Designing a minibinder against Nematocida ubiquitin-related modifier 1

Target, ubiquitin-related modifier 1 from Nematocida: MKVIFRGGLEDNVNSETLLVDIDELKNNLEKFEPCEIVVKDLIYYIERNHLKRDYKHFSTNGELEGGILCIINEVDWDILNEQNTVLNNNDTIHFITTLHGG

Starting binder: DEKLFEKYFKRAEFWAKILKKMMDSGKASKEDIKLIMKVFKQYMKLLIKMNKKGKYAKKHGKVFKKLLKLYKFLKKLQ

Computed backbone of the complex, before any changes:
Amino acid sequence: MKVIFRGGLEDNVNSETLLVDIDELKNNLEKFEPCEIVVKDLIYYIERNHLKRDYKHFSTNGELEGGILCIINEVDWDILNEQNTVLNNNDTIHFITTLHGG
Amino acid sequence: DEKLFEKYFKRAEFWAKILKKMMDSGKASKEDIKLIMKVFKQYMKLLIKMNKKGKYAKKHGKVFKKLLKLYKFLKKLQ
């Protein structure tokens, strides 16, 4: 899957565009059973692996901080299932902040 | 139903504000602006379809008319 950071988030991540494989994500989160991957899992993965060390304003316990928006395949996640939206390797996810980092 | 219309209406207003900020700032890429336009248009398509039953937009008349003007303007730009 392709993950893109915008609106000022790109200054606080290690790469403004990430390519994330679902099997790698499962291994990182130690999800060894057959399971669906949801946006909350991706948020944990980003929190662990792709934020700059001093940046604390992306998420807490897999929940996005206020002012951060999520678009999945050009659809606002609010129309979908929010953090419980199922993800696939073909998906494109944008995270956009309306805030400038901390 | 009315709860869903209210949710999408507030969300459409929110995305319209974001779009205007991005356009006014001059810092957003054309690709980012197109993405936000698509998101706003999706909400407007839903709201227009839901409002064909006639009653939901009357409560929000002035604001809904402003959103419709923006939607029509954005369609002309394409």
């Amino acid at each position: 899957m392709k993950v893109i950071f915008r609106g000022g988030l790109e200054d606080n991540v290690n790469s403004e565009t990430l390519l994330v494989d679902i099997d790698e994500l499962k291994n990182n989160l130690e999800k060894f059973e057959p399971c669906e991957i949801v946006v909350k899992d991706l948020i944990y993965y980003i929190e662990r692996n792709h934020l700059k060390r001093d940046y604390k304003h992306f998420s807490t316990n897999g929940e996005l901080e206020g002012g951060i928006l999520c678009i999945i395949n050009e659809v606002d996640w609010d129309i979908l299932n929010e953090q419980n939206t199922v993800l696939n390797n073909n998906d494109t996810i944008h995270f956009i902040t309306t805030l400038h980092g901390g | 139903d009315e709860k869903l219309f209210e949710k999408y209406f507030k969300r459409a207003e929110f995305w319209a504000k974001i779009l205007k900020k991005m356009m006014d700032s001059g810092k957003a890429s054309k690709e980012d602006i197109k993405l936000i336009m698509k998101v706003f248009k999706q909400y407007m398509k839903l709201l227009i379809k839901m409002n064909k039953k006639g009653k939901y937009a009357k409560k929000h008349g002035k604001v809904f008319k402003k959103l419709l003007k923006l939607y029509k303007f954005l369609k002309k730009l394409q």

All structures and binding effects described here were computed rather than measured.

1. The first candidate made the edit Arg11Glu in the starting binder, which served as the reference until a better design replaced it. Arg11, on helix 1, had formed salt bridges with target Asp76 and Asp78. In this variant, the predicted interaction was greatly weakened, and the edit was dropped. The binder could not be placed reliably on the target, but repulsion between the new glutamate and the aspartates was a likely cause.

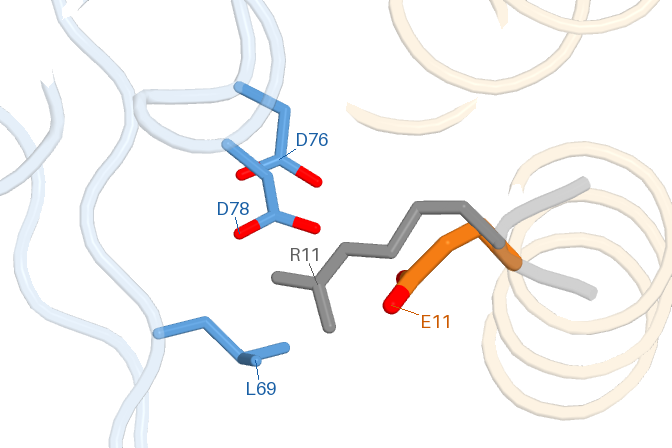
Arg11Glu, with the old side chain in gray, the new one in orange and target Leu69, Asp76 and Asp78 in blue. In every panel, a dashed line is a polar contact in that particular model; only those that persist from model to model count as bonds in the text.

2. Leu35Ser replaced a helix 2 leucine that had rested against target Ile71, Glu74 and His94. Once it was made, the binder was expected to grip far more loosely than the reference, so leucine stayed. Ser35 hydrogen-bonded to target Glu74 but no longer reached the other two. Neither that bond nor new contacts elsewhere seemed to repay the lost hydrophobic packing.

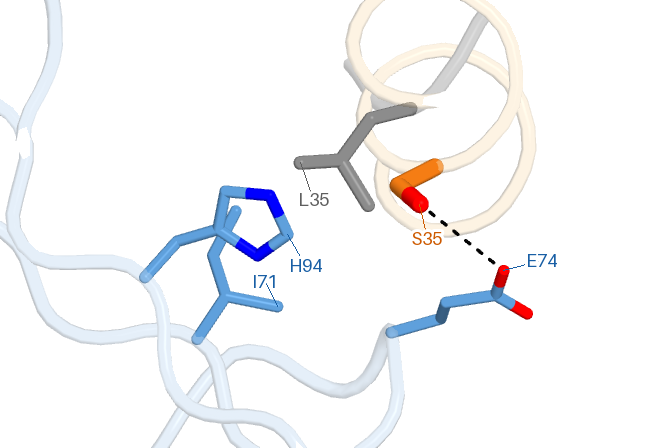
Leu35Ser with target Ile71, Glu74 and His94.

3. Lys7Arg and Lys21Arg on helix 1 came with Val63Glu on helix 3. Of the old residues, only Lys7 had a steady contact, a salt bridge to target Asp78. Predicted affinity improved, and this candidate became the reference. Arg7 bridged to both Asp78 and Glu82 of the target, Arg21 grazed target Thr98 and Gly101, and Glu63 made no lasting contact. Arginine's broad guanidinium group may have helped by spanning two carboxylates, though no edit could be credited alone.

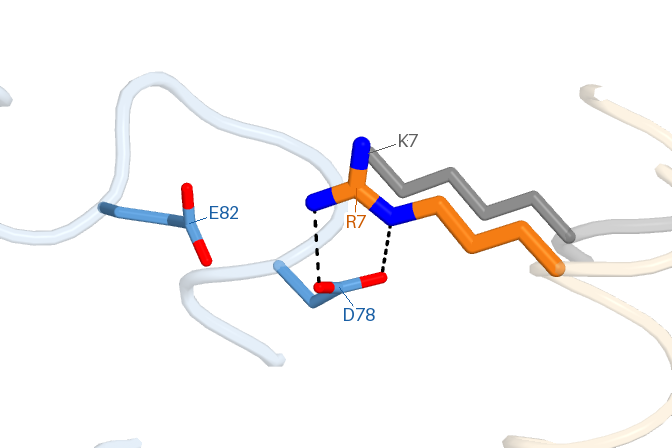
Lys7Arg with target Asp78 and Glu82.

4. Arg11Met removed an arginine that, in the new reference, paired with target Asp76 and lay against Asp78. The modelled interaction was weakened, and the reference stood. Met11 only brushed the two aspartates, suggesting that a long side chain without positive charge was a poor match for this acidic patch.

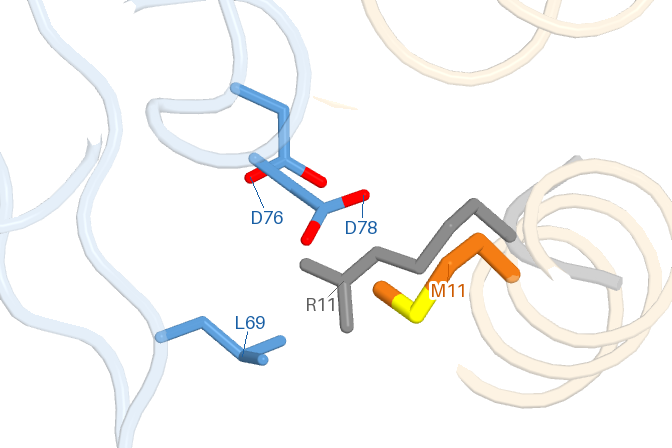
Arg11Met with target Leu69, Asp76 and Asp78.

5. Arg11Val was combined with Lys38Asp on helix 2. Arg11 had formed a salt bridge with target Asp76, and Lys38 with target Glu74. With both edits made, the binder was predicted to hold the target much more loosely, and neither was kept. No dependable bound arrangement emerged. Removing both positive charges and adding a negative one probably left the binder ill suited to the acidic surface.

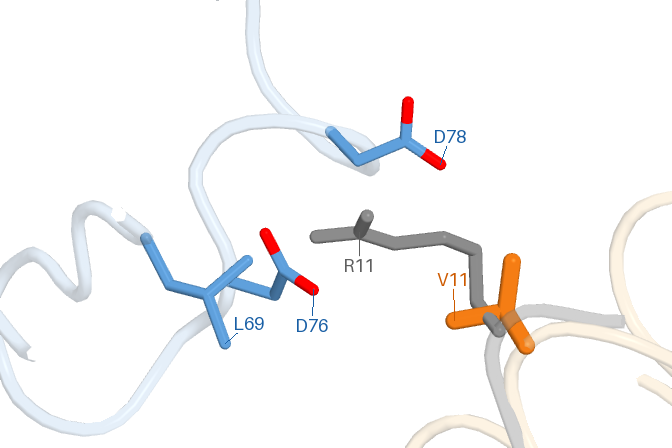
Arg11Val with target Leu69, Asp76 and Asp78.

6. Arg7Met changed only the residue that bridged target Asp78 and Glu82. Computed affinity declined, so arginine was retained. Met7 found no steady partner, and although binder Arg11 picked up a salt bridge to target Asp78, that apparently did not make up for the missing charge at position 7.

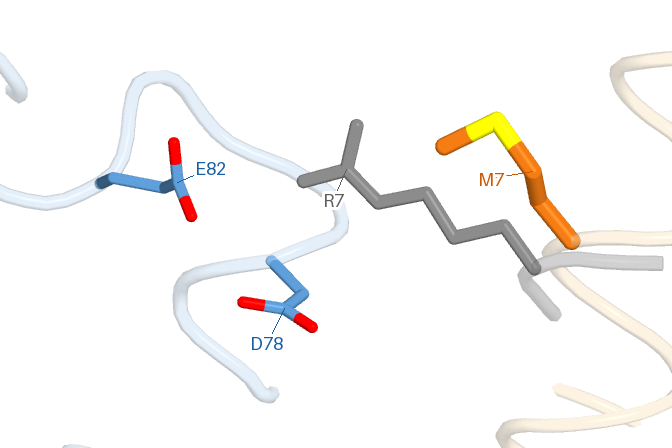
Arg7Met with target Asp78 and Glu82.

7. Arg7Lys was joined by Asp32Glu and Leu46Ile on helix 2. Arg7 had paired with target Asp78 and Glu82, Asp32 had paired with target Arg6, and Leu46 had leaned on target Ile79. In this variant, the predicted interaction was weakened, and the edits were discarded. Lys7 reached only Asp78, Glu32 traded its salt bridge for a hydrogen bond to the backbone of target Gly7, and Ile46 scarcely met Ile79. Each edit was conservative, yet each cost a contact and could have contributed.

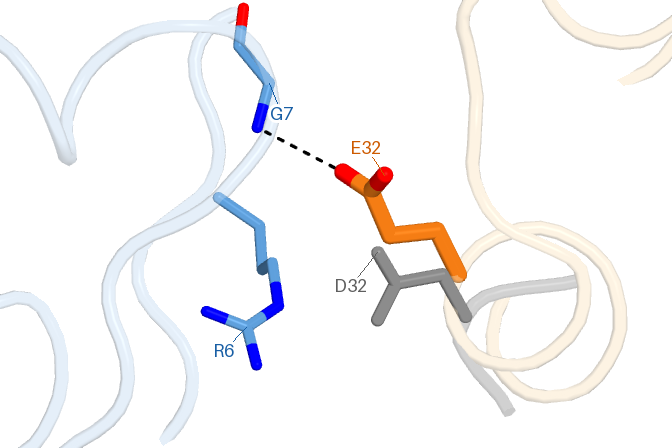
Asp32Glu with target Arg6 and Gly7.

8. Arg11Gln and Tyr43Leu altered two partners of target Asp76. Arg11 had supplied a salt bridge, while Tyr43, on helix 2, had supplied a hydrogen bond and also packed against target Ile79. The resulting binder was expected to grip far more loosely than the reference and was set aside. Gln11 hydrogen-bonded to Asp76, but Leu43 hardly reached the target. The aspartate had lost both a countercharge and a hydroxyl partner, a plausible source of the large drop.

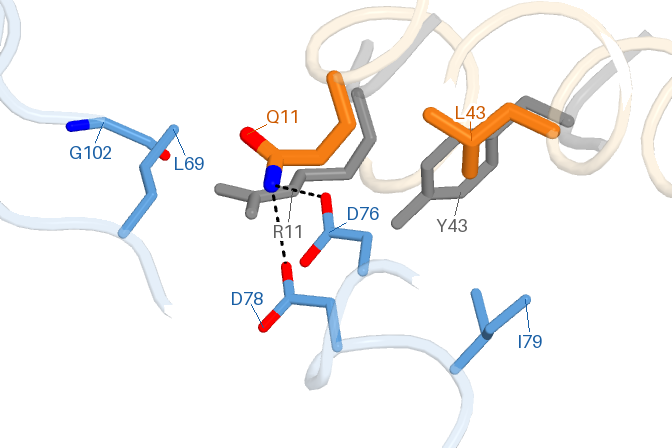
Arg11Gln and Tyr43Leu with target Leu69, Asp76, Asp78 and Ile79.

9. Tyr8Phe and Tyr43Phe each removed a hydroxyl group. Tyr8, on helix 1, had lightly touched target Asp78 and Ile79, whereas Tyr43 had hydrogen-bonded to target Asp76. Predicted affinity declined, and both tyrosines stayed. Phe8 still grazed Asp78, and Phe43 kept its packing against Asp76 and Ile79 without the hydrogen bond. That bond seemed the likelier loss to matter, though the edits were not tested separately.

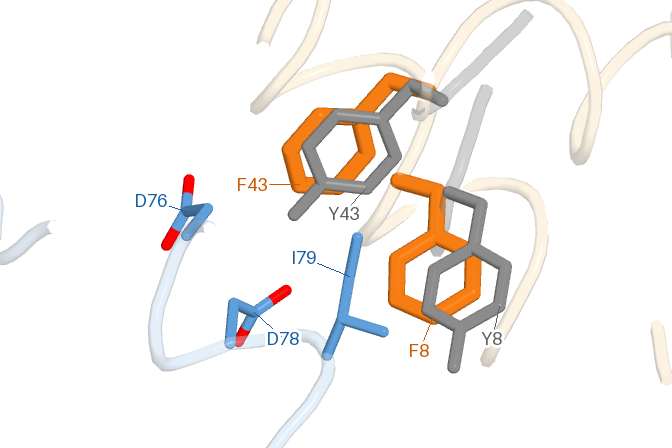
Tyr43Phe and Tyr8Phe with target Asp76, Asp78 and Ile79.

10. Arg11Met and Tyr43Arg in effect moved an arginine from helix 1 to helix 2. Arg11 had contacted target Asp76 and Asp78, and Tyr43 target Asp76 and Ile79. The computed interaction was weakened, leaving the reference unchanged. Arg43 formed salt bridges with both aspartates but gave up Ile79, while Met11 settled on target Leu69 and binder Phe14 lost its contact there. A charge supplied from the other helix apparently could not replace the original arginine and tyrosine together.

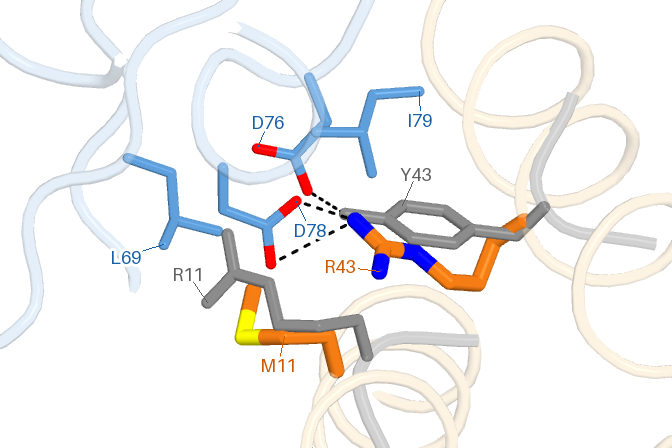
Tyr43Arg and Arg11Met with target Leu69, Asp76, Asp78 and Ile79.

11. Arg21His, Lys38Glu and Leu46Thr came together. Arg21 had skimmed target Thr98 and Gly101, Lys38 had paired with target Glu74, and Leu46 had rested on target Ile79. Once the edits were made, the modelled grip was looser, and none was carried forward. His21 just reached target Leu99, Glu38 sat near the like-charged Glu74, and Thr46 had no steady contact. Repulsion and lost packing were both plausible causes.

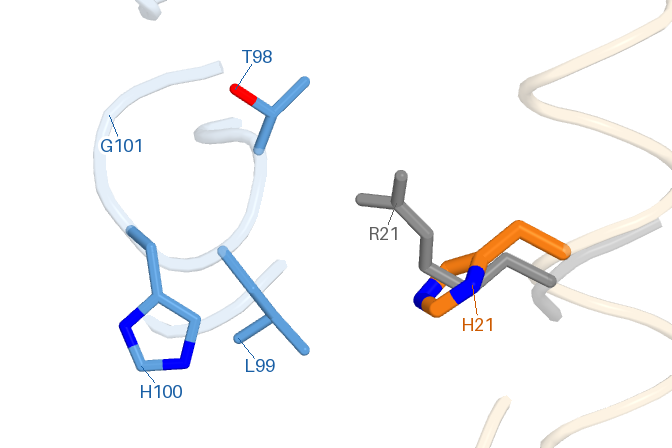
Arg21His with target Thr98, Leu99, His100 and Gly101.

12. Phe14Leu replaced a helix 1 ring that had lain against target Leu69. Predicted affinity held about steady, and the reference was retained. Leu14 packed on the same residue, and binder Arg11 gained a salt bridge to target Asp78. The contact at position 14 thus seemed not to require an aromatic ring.

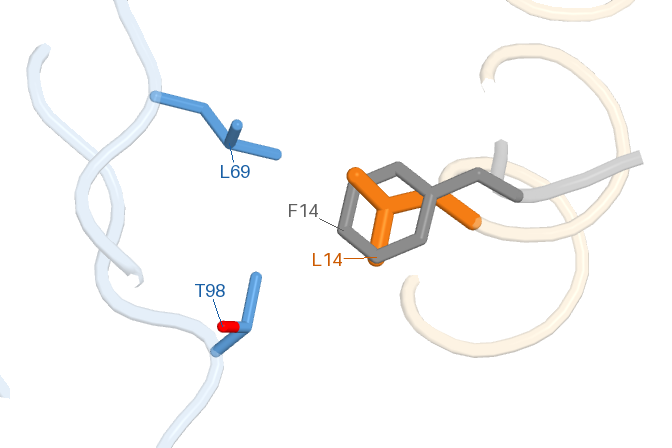
Phe14Leu with target Leu69 and Thr98.

13. Phe14Tyr and Trp15Met changed helix 1 neighbors that both touched target Leu69. Trp15 had also packed against target Ile71 and Asp76, hydrogen-bonding to the latter. In this variant, the predicted interaction was strengthened, and it became the reference. Tyr14 stayed on Leu69, and Met15 touched Leu69 and Asp76 without the hydrogen bond. Elsewhere, binder Ile18 reached Leu69 and binder Ser29 hydrogen-bonded to target Arg6. The edited residues' own contacts did not explain the gain, though the binder may have settled differently.

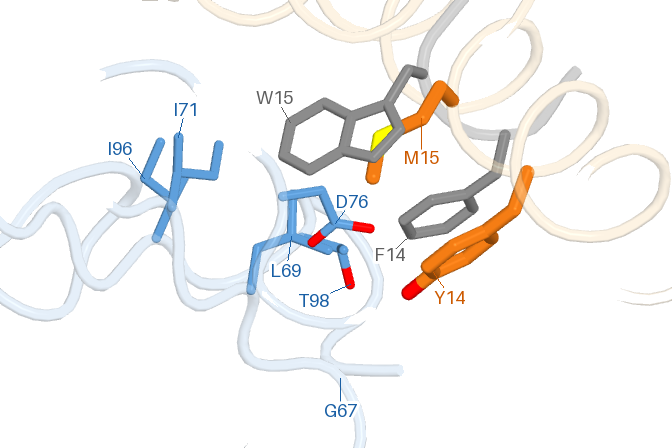
Trp15Met and Phe14Tyr with target Gly67, Leu69, Ile71, Asp76, Ile96 and Thr98.

14. Arg7Asn and Met15Ala shortened two side chains. Arg7 had bridged target Asp78 and Glu82, and Met15 had touched target Leu69 and Asp76. Computed affinity declined, and both edits were dropped. Asn7 made only a hydrogen bond to Asp78, and Ala15 had no steady contact. Binder Tyr14 gained contacts with target Gly67 and Thr98, but these were probably outweighed by the lost salt bridges and packing.

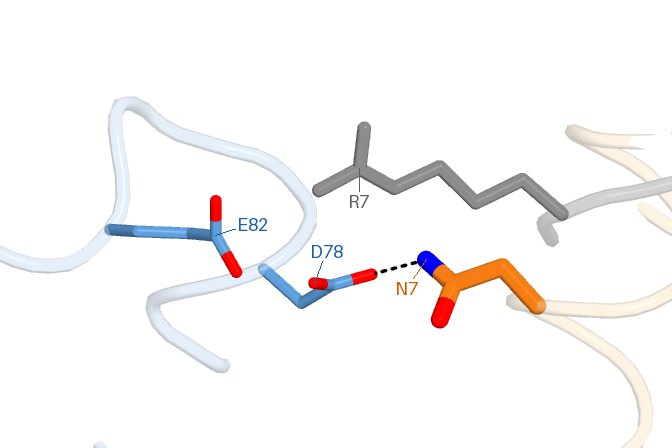
Arg7Asn with target Asp78 and Glu82.

15. Tyr8Arg and Met22Ser on helix 1 accompanied Leu35Glu. Tyr8 had packed against target Ile79 and Leu35 against target Ile71, Glu74 and His94, while Met22 had no regular partner. This binder was expected to grip far more loosely than the reference and was not kept. Arg8 only brushed Ile79, Ser22 stayed out of contact, and Glu35 lay against target Ile96 instead of the leucine's partners. A carboxylate on this partly hydrophobic surface was a likely liability, although its effect was not isolated.

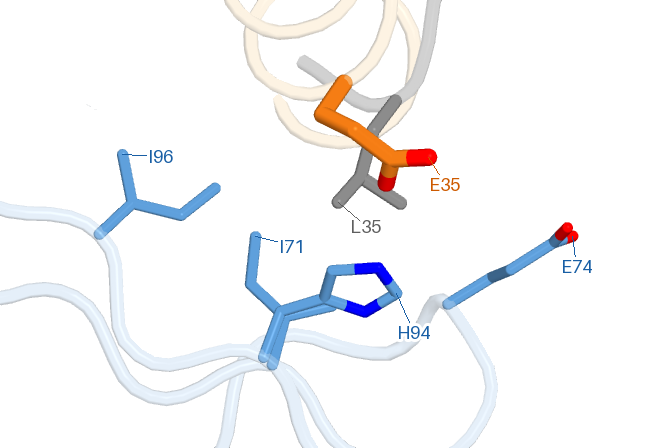
Leu35Glu with target Ile71, Glu74, His94 and Ile96.

16. Arg11Glu was paired with Ile18Leu, also on helix 1. Arg11 had engaged target Asp76 and Asp78, and Ile18 target Leu69 and Thr98. The modelled interaction was weakened, so the reference stood. Glu11 lay close to both aspartates, and Leu18 kept only the Thr98 contact. Charge repulsion was the probable main cause, consistent with the earlier result for Arg11Glu alone.

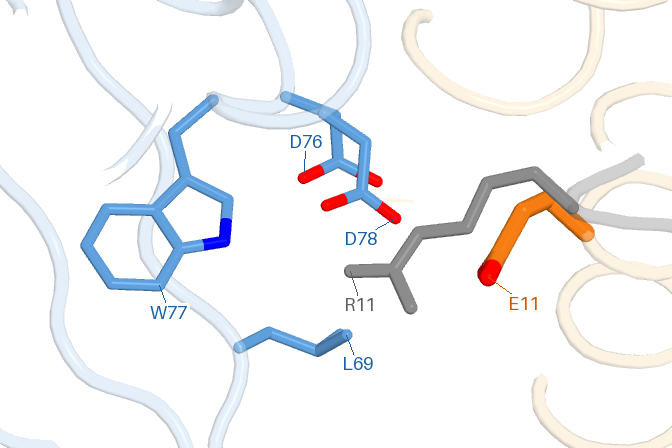
Arg11Glu with target Leu69, Asp76, Trp77 and Asp78.

17. Tyr8Ile and Asp32Trp replaced a ring resting on target Ile79 and an aspartate paired with target Arg6. Once they were made, the predicted grip was much looser, and both were discarded. Ile8 lost steady contact, while Trp32 spread across target Ile4, Arg6, His94 and Ile96 with no salt bridge. Binder Arg7, Arg11 and Met15 all lost contacts, hinting that the bulky indole, the missing tyrosine or both had shifted helix 1 on the target.

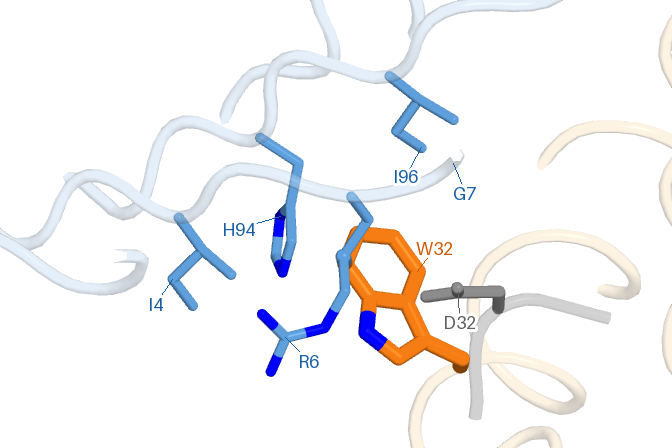
Asp32Trp with target Ile4, Arg6, Gly7, His94 and Ile96.

18. Met15Tyr changed a single residue that had lain against target Leu69 and Asp76. Predicted affinity improved, making this candidate the reference. Tyr15 kept both contacts and added a hydrogen bond to Asp76, although binder Ser29 lost its bond to target Arg6. Tyrosine probably suited this mixed surface by offering a ring to the leucine and a hydroxyl to the aspartate.

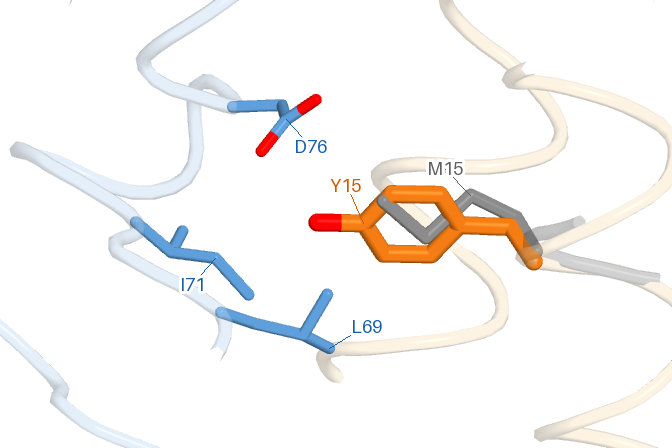
Met15Tyr with target Leu69, Ile71 and Asp76.

19. Tyr15Arg and Ile18Val came with Gln42His on helix 2. Tyr15 had engaged target Leu69 and Asp76, Ile18 had touched target Leu69 and Thr98, and Gln42 had hydrogen-bonded to the backbone of target Glu74. In this variant, the computed interaction was weakened, and the edits were dropped. Arg15 stayed on Leu69 and formed a salt bridge with Asp76, while binder Arg11 switched its bridge to target Asp78. Val18 lost Leu69, and His42 exchanged the hydrogen bond for packing against target Val75 and Ile79. The new arginine may merely have displaced an existing partner while other contacts were lost.

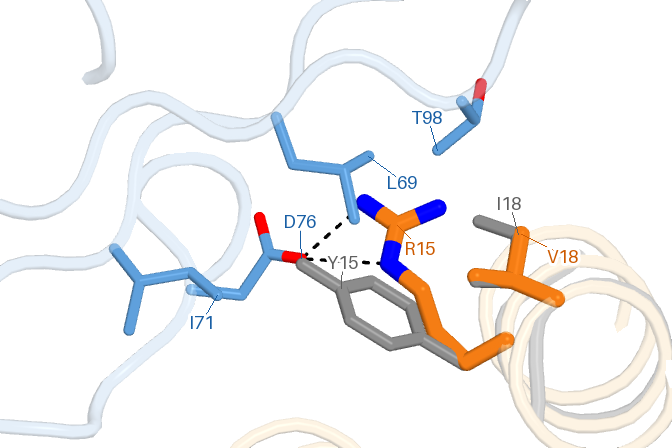
Tyr15Arg and Ile18Val with target Leu69, Ile71, Asp76 and Thr98.

The best design overall was candidate 18, which was predicted to bind far better than the starting binder. It differed from the start by Lys7Arg, Phe14Tyr, Trp15Tyr, Lys21Arg and Val63Glu.

Final binder: DEKLFERYFKRAEYYAKILKRMMDSGKASKEDIKLIMKVFKQYMKLLIKMNKKGKYAKKHGKEFKKLLKLYKFLKKLQ

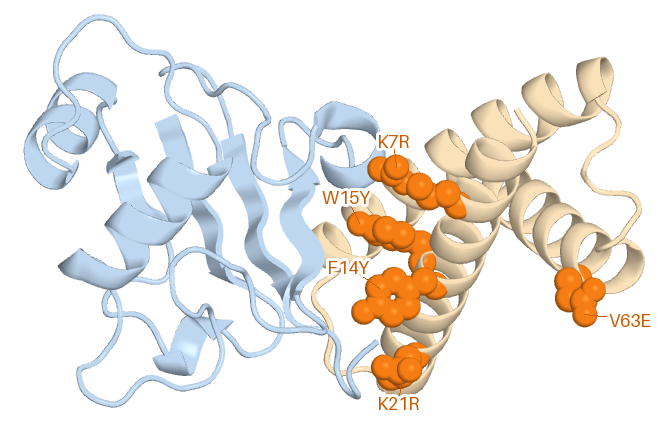
The final complex, with the target in pale blue, the binder in pale orange and side chains that differ from the start as orange spheres.

The predictions favored a binder whose first two helices met the target's acidic loop residues with positive charges and hydrogen-bond donors. These were arginine at position 7 for target Asp78 and Glu82, arginine at 11 and tyrosines at 15 and 43 for target Asp76, and lysine at 38 for target Glu74. Aspartate at 32 complemented target Arg6. Single edits supported the choices at 7, 11 and 15, whereas the others rested on combined edits.

The predictions also favored hydrophobic packing beside these polar contacts, most clearly from leucine at binder position 35 against target Ile71 and His94. Binder Ile18 and Val39 covered target Leu69 and Ile71, respectively, and binder Tyr8 and Leu46 covered target Ile79. Position 14 accepted either leucine or an aromatic ring. Designs fared worse in the predictions when they placed acidic residues at 11 or 38, removed the charge at 7 or 11, made position 35 polar, or included a larger residue at 32. New contacts often failed to compensate when an existing salt bridge or hydrophobic contact was given up.